# Reading a nanobody interface on a DUF6438 domain

The surface our nanobody covers is made mostly of beta strands, crowded with arginines and lysines and dotted with acidic residues. To one side lies a patch with more hydrophobic character. It belongs to a DUF6438 domain-containing protein from Croceimicrobium.

Here is the target: MKRLIPFSFLLLSLGACSPPTEMYNYISEDNESWSFDWESKGCMGTCAIYRARMDGNILRFRGMRNTQFQGDTLIANQKAFNDSLAMQLQQLKFMGLDSLYQVDESADGPQYVYRFQYRGKDGNFDKKVRSIQNEPKELVELRRWLNKQLQKKGLL

And here is the starting nanobody: QVQLVESGGGLVQAGGSLRLSCTASGYDGTFYLMAWYRQAPGKERELVAAILINGRPAYADSVKGRFTISRDNTKNTVSLQMDSLKPEDTAVYYCNAELEDDDDIPYTEFWGQGTQVTVSS

Co-folded model of the target and the binder:
């Protein structure tokens, strides 16, 4: 007798936020900044385990396993990398992605975590994406590009 | 709460030297990264130098060979020795420190209020 509502079909992504255009140049005044973190958490094989962070024009890297560089290092003067990353995050609409991409809990494969953070007078954004399987192709392309940058620097 | 306090700024003639110091209070651990940034009027804040918890430094190209960053992890202090100063080094210099988490918690950073460095020609 009592009906369940057939579904709550929410409209798409109206809440998805792109960073403001000015965020891509945000080291200009008091304490406004953005950062992007990405981690390879490994797999049951020989996948690399590492953590990387771009904040300002400094790349921070921690190689933990199956990486060319082991341990903590940093590289300054990364404006070109930073600008390219910001553009790709905007084009990907990173803020509009799901927080988790997984087929099922028994899936075996590399796990990746990505995190975008912005702190400024227009407010704070903090978006995290965990990816195991079935992620958007644009996120795969971003990861391949990131890996190539780290390889060129002798890190990955 | 964590506070970063800079000292050592001032007026100096071109070719001279200054040593900046920044001490953190309100935090018992050790910061993952400490750094100096600077901002001249009408310009974006830019990195000057950064130093990791393991002592590995990096420098902006404009200061490499003239500036030396160092840190004392037991005192939560970072210093910047600035030699061969030029008028274009004139700026407010800001101390920056970052915490790192082992997992999905975001990096946390702190900023000082800045100290003025003026290099006269």
């Amino acid at each position: 007798m009592k009906r369940l509502i057939p579904f709550s079909f929410l409209l798409l992504s109206l809440g998805a936020c792109s960073p403001p255009t000015e965020m891509y140049n945000y080291i200009s005044e008091d304490n406004e900044s953005w950062s992007f973190d990405w981690e390879s958490k490994g797999c049951m094989g020989t996948c690399a385990i590492y953590r990387a962070r771009m904040d300002g024009n400094i790349l921070r890297f921690r190689g933990m396993r199956n990486t060319q560089f082991q341990g903590d290092t940093l590289i300054a003067n990364q404006k070109a990398f930073n600008d390219s990353l910001a553009m790709q995050l905007q084009q990907l609409k990173f803020m509009g992605l799901d927080s988790l991409y997984q087929v099922d809990e028994s899936a075996d494969g590399p796990q990746y975590v990505y995190r975008f953070q912005y702190r400024g007078k227009d407010g704070n954004f903090d978006k995290k994406v965990r990816s195991i399987q079935n992620e958007p192709k644009e996120l795969v392309e971003l990861r391949r590009w990131l890996n190539k940058q780290l390889q060129k620097k002798g890190l990955l | 709460q964590v506070q970063l306090v800079e000292s050592g700024g001032g007026l100096v003639q071109a070719g001279g030297s200054l040593r900046l110091s920044c001490t953190a209070s309100g935090y018992d651990g050790t910061f993952y990264l400490m750094a100096w940034y600077r901002q001249a009027p009408g310009k974006e804040r830019e990195l000057v130098a950064a130093i990791l918890i393991n002592g590995r430094p990096a420098y902006a190209d404009s200061v490499k060979g003239r500036f030396t960053i160092s840190r004392d992890n037991t005192k939560n202090t970072v210093s910047l020795q600035m030699d061969s100063l030029k008028p274009e080094d004139t700026a407010v210099y800001y101390c920056n420190a970052e915490l790192e988490d082992d997992d999905d918690i975001p990096y946390t950073e702190f900023w000082g209020q800045g100290t003025q460095v003026t290099v006269s020609s």

Both chains are numbered sequentially, without an antibody numbering scheme. Every structure and binding outcome here is a prediction, with no affinity experiment behind it.

At the outset, the nanobody's CDR2 lies over target F69 and D72 to L74, while its acidic CDR3 reaches across target K41, R51, R53, R60, R62, R115, K128 and R130. Each candidate makes substitutions in the parent sequence, meaning the best nanobody so far, and is compared with it.

## L52M + R56D

We begin in CDR2 with L52M + R56D, and predicted binding is sharply reduced. Methionine keeps leucine's contacts with target D72 and L74 but loses T73. Aspartate cannot replace the long arginine lying against target F69 and T73, and it brings negative charge near D72. Nanobody N54 also loses its hydrogen bond to that residue's backbone, so CDR2 seems to loosen as a whole.

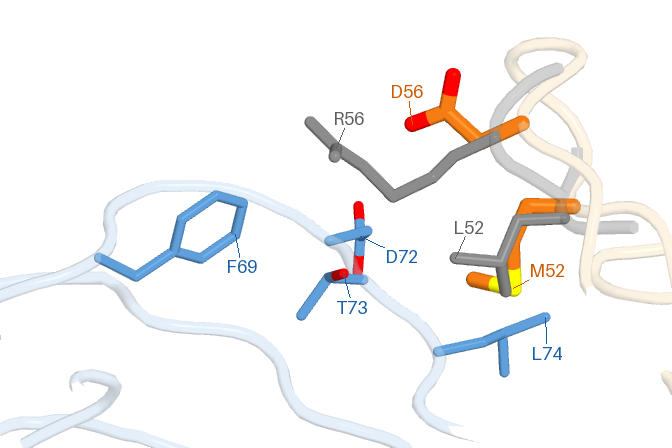
L52M + R56D beside target F69, D72, T73 and L74, with old side chains gray, new ones orange and target residues blue. These views use one predicted model apiece and draw its polar contacts as dashes; only those that persist from model to model count as bonds in the text.

## L33S + R56M

With L33S + R56M, predicted binding is again greatly reduced. In CDR1, the small serine hardly reaches target R60, where leucine rested. Methionine at 56 only brushes target T73 and L74, so a long, neutral chain does not reproduce arginine's fit. Either loss could matter.

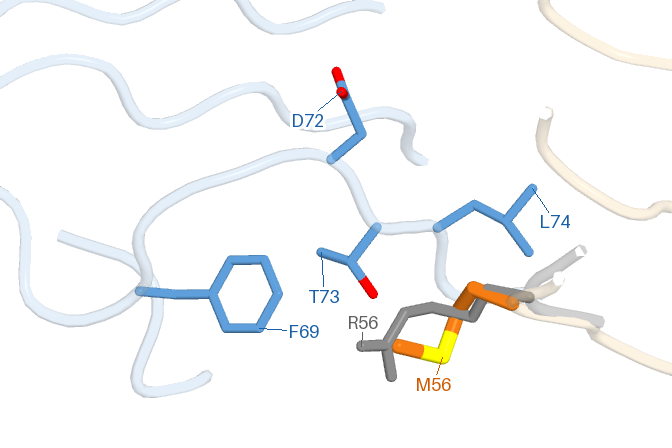
R56M near target F69, D72, T73 and L74.

## N54K + D101Q

N54K + D101Q reduces predicted binding. Lysine in CDR2 finds no lasting partner, giving up asparagine's hydrogen bond to the target D72 backbone. Glutamine in CDR3 keeps the backbone bond to target R51 and adds a hydrogen bond to R53. Nanobody D104 also lets go of target K128, and these losses apparently outweigh the gains.

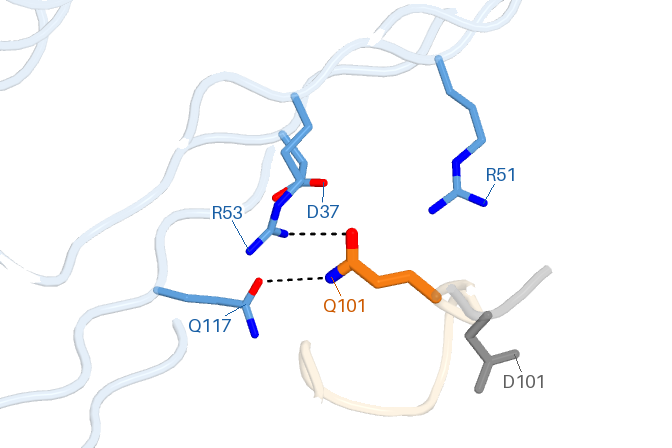
D101Q among target D37, R51, R53 and Q117.

## A58E + D103E

For A58E + D103E, predicted binding is heavily reduced, and the complex cannot be placed reliably. In the parent, CDR2's A58 sits against target L74, and CDR3's D103 forms a salt bridge with target K41. A larger, charged group beside leucine is a plausible problem, but we have no trustworthy new contacts to check.

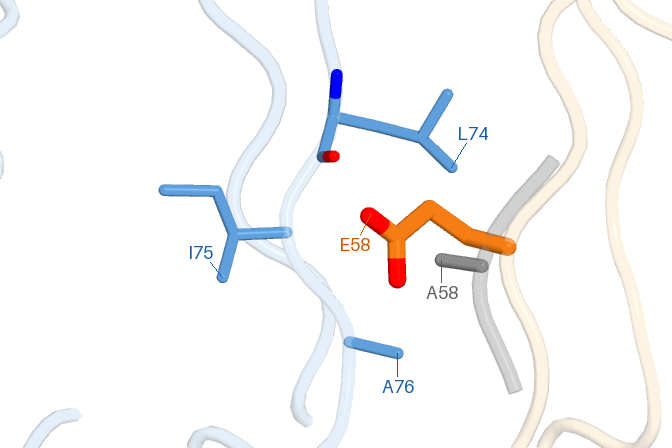
A58E beside target L74, I75 and A76.

## L33W + Y107E

L33W + Y107E leaves predicted binding reduced. Tryptophan touches target L74 as well as R60, but glutamate in CDR3 abandons tyrosine's contacts with target D37 and R53. The nanobody shifts, and its Y59 and D61 lose their backbone hydrogen bonds to target N77. Added bulk or the missing ring could be responsible.

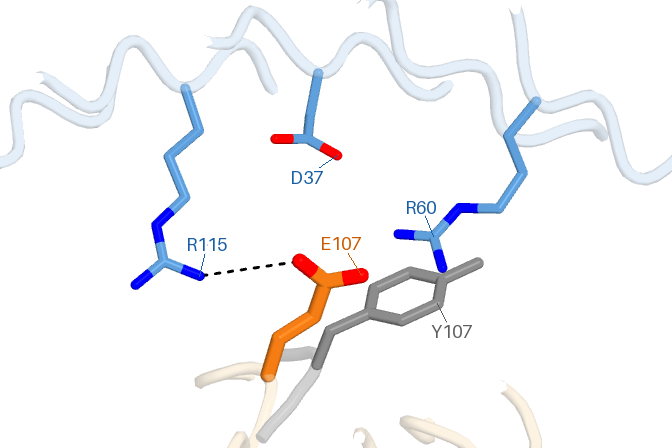
Y107E with target D37, R60 and R115, the old binder overlaid on the new pose.

## Y32W + P57A

Predicted binding is essentially unchanged by Y32W + P57A. In CDR1, tryptophan preserves tyrosine's packing and hydrogen bond with target D72 and also reaches R60. Position 57 in CDR2 only skims target L74 with either residue. With no clear gain, we keep the parent.

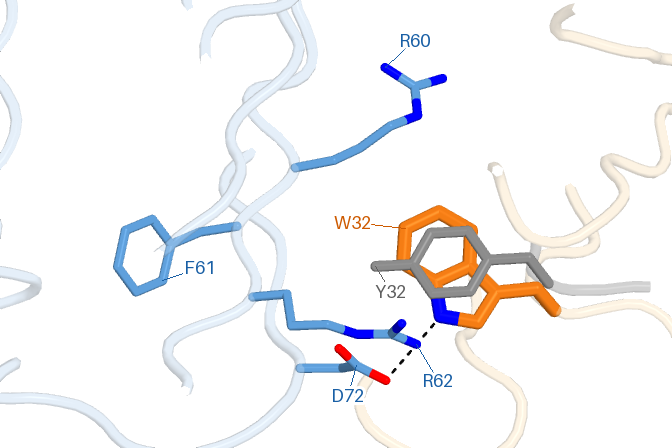
Y32W near target R60, F61, R62 and D72.

## Y32L + P106Q

Y32L + P106Q also leaves predicted binding about level. Leucine gives up the hydrogen bond to target D72, while glutamine in CDR3 keeps proline's contact with target R115 but loses Q117. Although the pose moves, those lost contacts appear dispensable.

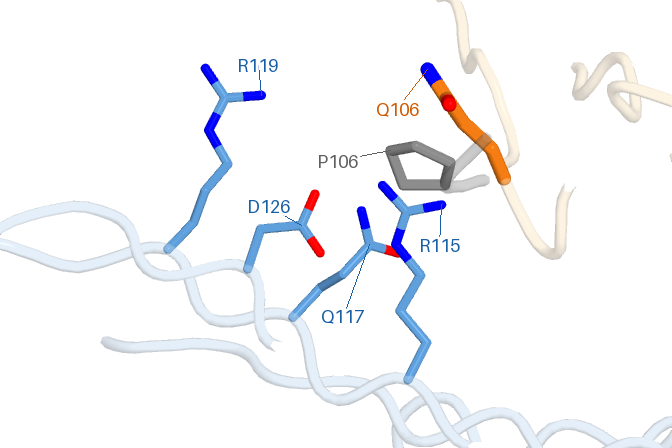
P106Q near target R115, Q117, R119 and D126.

## D102Y + P106N

With D102Y + P106N, both in CDR3, predicted binding is much the same. Tyrosine retains the backbone bond to target R51 and lies against R62, hydrogen bonding to it. Asparagine stays on target R115 and hydrogen bonds to Q117. The contacts look richer, and they do not explain why nothing is gained.

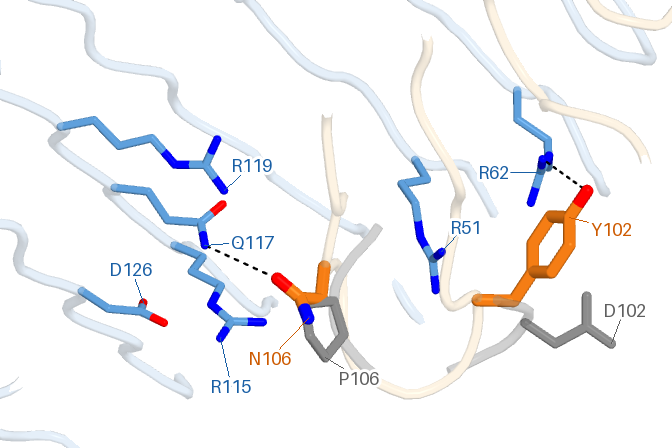
D102Y + P106N with target R51, R62, R115, Q117, R119 and D126.

## D104E + Y107W

D104E + Y107W makes little difference to predicted binding. Glutamate loses aspartate's salt bridges to target K128 and R130 and its backbone bond to R115. Tryptophan stays against target R53, trading D37 for Q117. A new salt bridge from nanobody D101 to target R51 may compensate, or position 104 may simply contribute little.

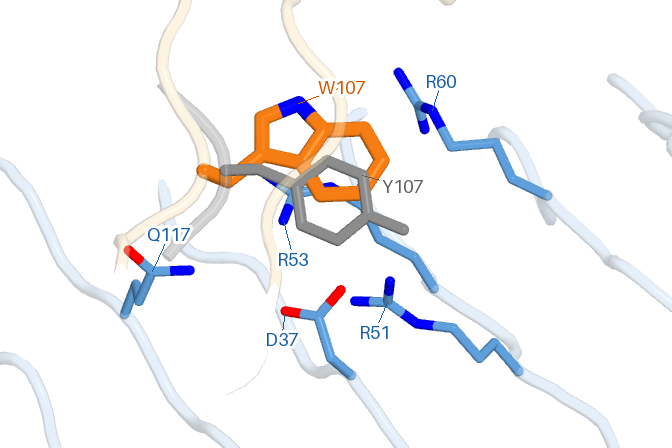
Y107W among target D37, R51, R53, R60 and Q117.

## P106D + Y107R

When we make P106D + Y107R, predicted binding is reduced. Aspartate now pairs with target R115, and arginine with target D55. But where tyrosine offered a neutral ring, arginine puts positive charge beside target R53 and R60. That repulsion may cost more than the salt bridges return.

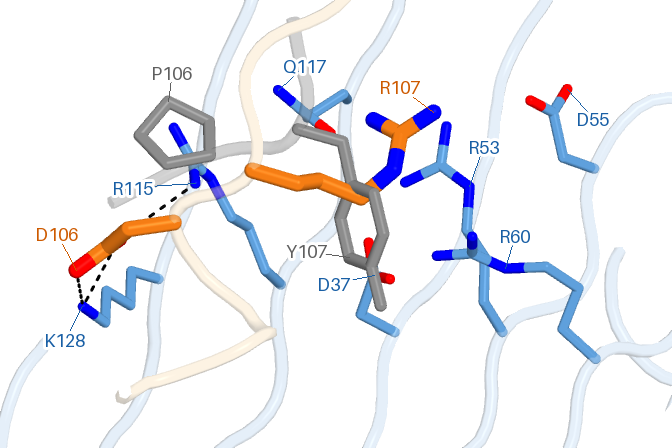
P106D + Y107R with target D37, R53, D55, R60, R115, Q117 and K128.

## D103E + I105L

D103E + I105L improves predicted binding. The longer glutamate keeps the salt bridge to target K41 and gains a backbone hydrogen bond to K128, despite approaching acidic E39. Isoleucine only grazed target R115, whereas L105 hydrogen bonds to it through the backbone, as nanobody D102 now does too. These conservative changes may seat CDR3 better.

Since glutamate is tolerated here, A58E looks the likelier cause of the earlier unreliable pose. We carry D103E + I105L forward in the parent sequence.

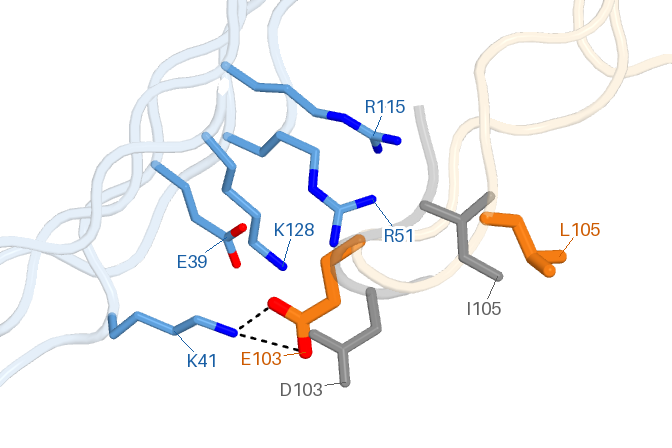
D103E + I105L beside target E39, K41, R51, R115 and K128.

## D101Y + Y107H

With D101Y + Y107H, predicted binding is improved over the new parent. D101 paired with target R53 but sat close to acidic D37. Tyrosine removes that like-charge encounter and rests against target D37, R51 and R115. Histidine gives up Y107's hydrogen bond to target D55, stays against R53 and hydrogen bonds to it, and adds a backbone bond to Q117.

Neutral, polar rings plausibly suit these mixed charges, though we cannot divide the credit. Both substitutions join the parent sequence.

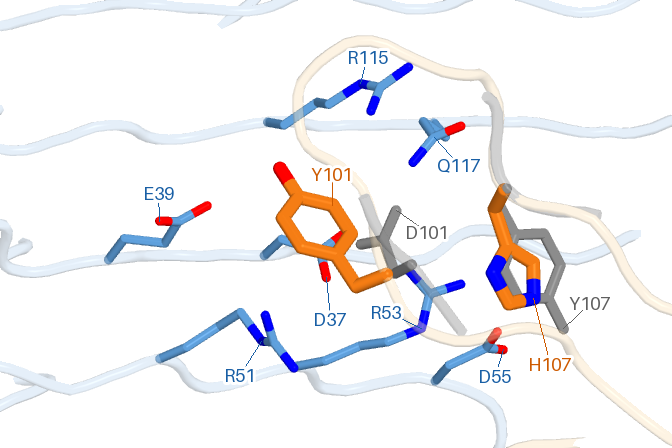
D101Y + Y107H among target D37, E39, R51, R53, D55, R115 and Q117.

## R56F + E109W

R56F + E109W reduces predicted binding substantially. Phenylalanine makes only glancing contact with target F69 and T73, where arginine lay snugly. In CDR3, tryptophan escapes the repulsion from target D55 but swaps a salt bridge with R119 for packing. Hydrophobic bulk seems a poor substitute at one or both sites.

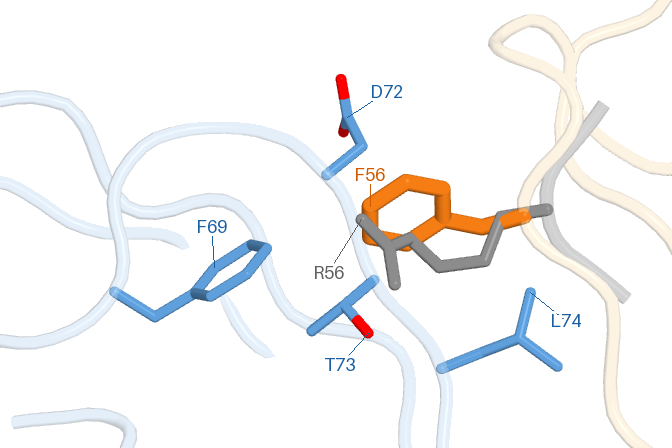
R56F near target F69, D72, T73 and L74.

## A58G + E98R

Predicted binding is strongly reduced by A58G + E98R. Glycine removes the methyl group that met target L74. The charge reversal in CDR3 gains a salt bridge to target D55 but turns attraction to R60 into repulsion. Nanobody Y101 and H107 also lose their holds on target R115 and Q117, respectively, suggesting a wider disturbance.

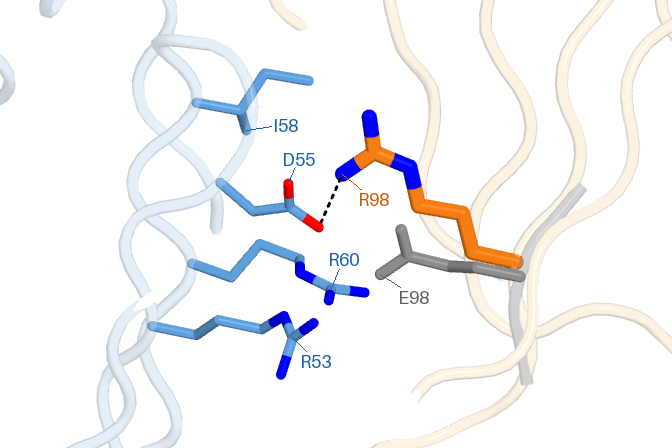
E98R beside target R53, D55, I58 and R60.

## R56M + Y101D

For R56M + Y101D, predicted binding is reduced. Methionine leaves target F69 and T73 for L74. Restoring aspartate recovers the salt bridge to target R53, but also the repulsion from D37, and the ring's packing disappears. Both changes may contribute.

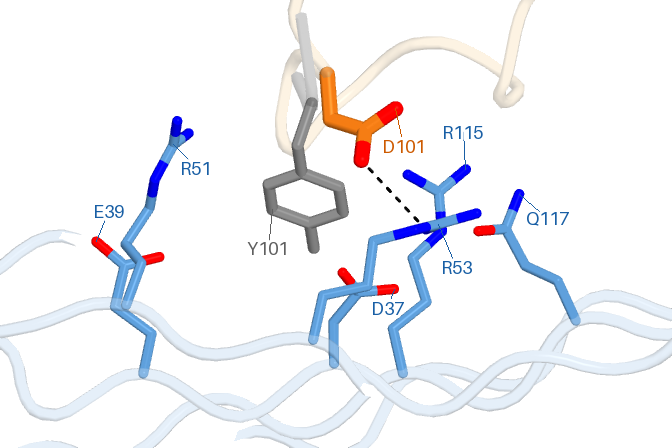
Y101D among target D37, E39, R51, R53, R115 and Q117.

## E100N + D104W

E100N + D104W brings a large reduction in predicted binding. Neutral asparagine loses the salt bridges to target R51 and R62, and tryptophan loses the one to K128. Nanobody Y101 moves off target D37 and R115. Because position 104 lost its contacts earlier without a net penalty, E100N is the stronger suspect, although tryptophan's bulk could also matter.

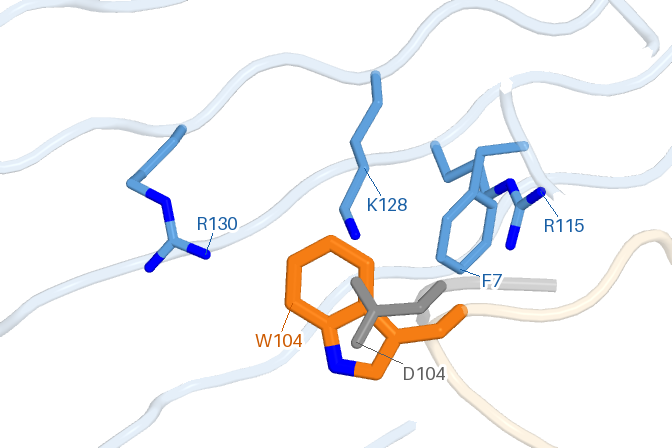
D104W near target F7, R115, K128 and R130.

## L52H + E98W

With L52H + E98W, predicted binding is severely reduced, and no dependable arrangement emerges. The parent's L52 lies across target D72 to L74, and its E98 pairs with target R60. Rigid rings may fit poorly in either place, but we cannot see which.

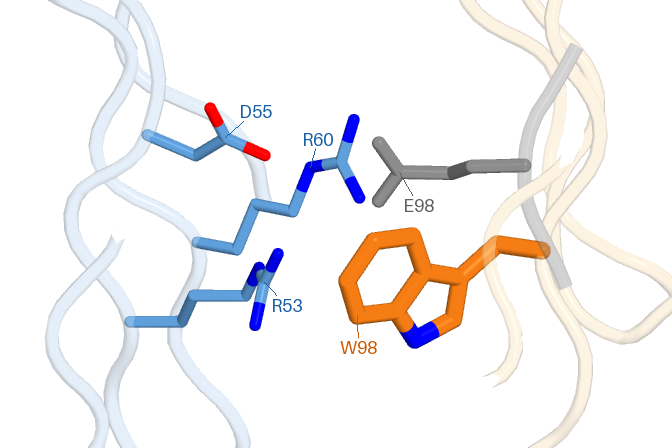
E98W beside target R53, D55 and R60.

## N54H + Y101I

N54H + Y101I leaves predicted binding far below the parent's. Histidine loses the hydrogen bond to the target D72 backbone, and nanobody R56 slips off target F69. Isoleucine contacts target R53 instead of spanning D37, R51 and R115. Both loops appear to suffer.

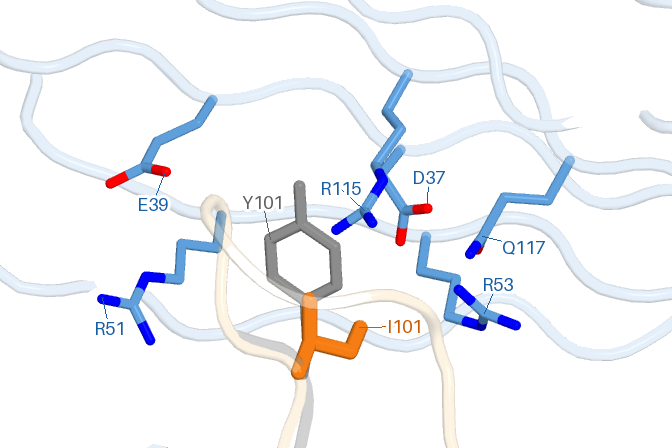
Y101I among target D37, E39, R51, R53, R115 and Q117.

## What this target wants

The best design overall carries D101Y + D103E + I105L + Y107H. Its predicted binding is greatly improved over the start, and its interface is modelled with confidence.

Here is its sequence: QVQLVESGGGLVQAGGSLRLSCTASGYDGTFYLMAWYRQAPGKERELVAAILINGRPAYADSVKGRFTISRDNTKNTVSLQMDSLKPEDTAVYYCNAELEYDEDLPHTEFWGQGTQVTVSS

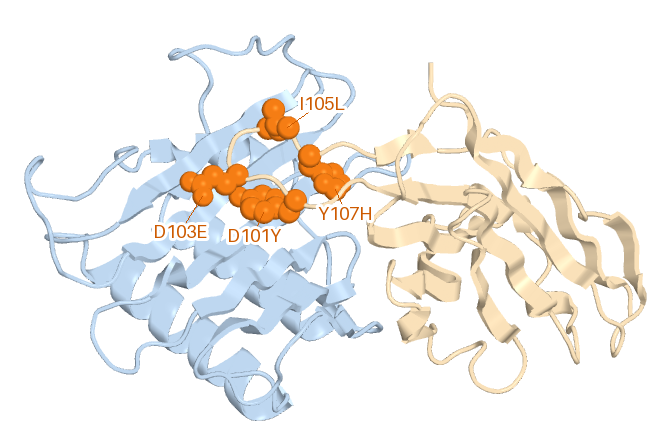
The whole final complex, with the target pale blue, the nanobody pale orange and side chains that differ from the start as orange spheres.

Because substitutions come in pairs, our lessons about single positions are inferences. In CDR2, the predictions favor keeping L52 across target D72 to L74, N54 bonded to the D72 backbone, R56 along F69 and T73, and a small A58 against L74. Every candidate altering one of these nanobody positions fares worse. Nearby, nanobody Y59 and D61 hold target N77.

In CDR3, they favor acids facing basic partners: E98 toward target R60, E100 toward R51 and R62, and E103 toward K41, K128 and R130. Where target charges mix, around D37 and R53, they favor neutral, polar rings such as nanobody Y101 and H107. Backbone hydrogen bonds to target R115 and Q117 complete the fit, while nanobody positions 32, 57, 102 and 106 look more permissive.

The predictions argue against reshaping the CDR2 contacts, stripping the acids at nanobody 98 and 100, or placing arginine beside target R53 and R60. A new salt bridge is worth judging by all the charges around it.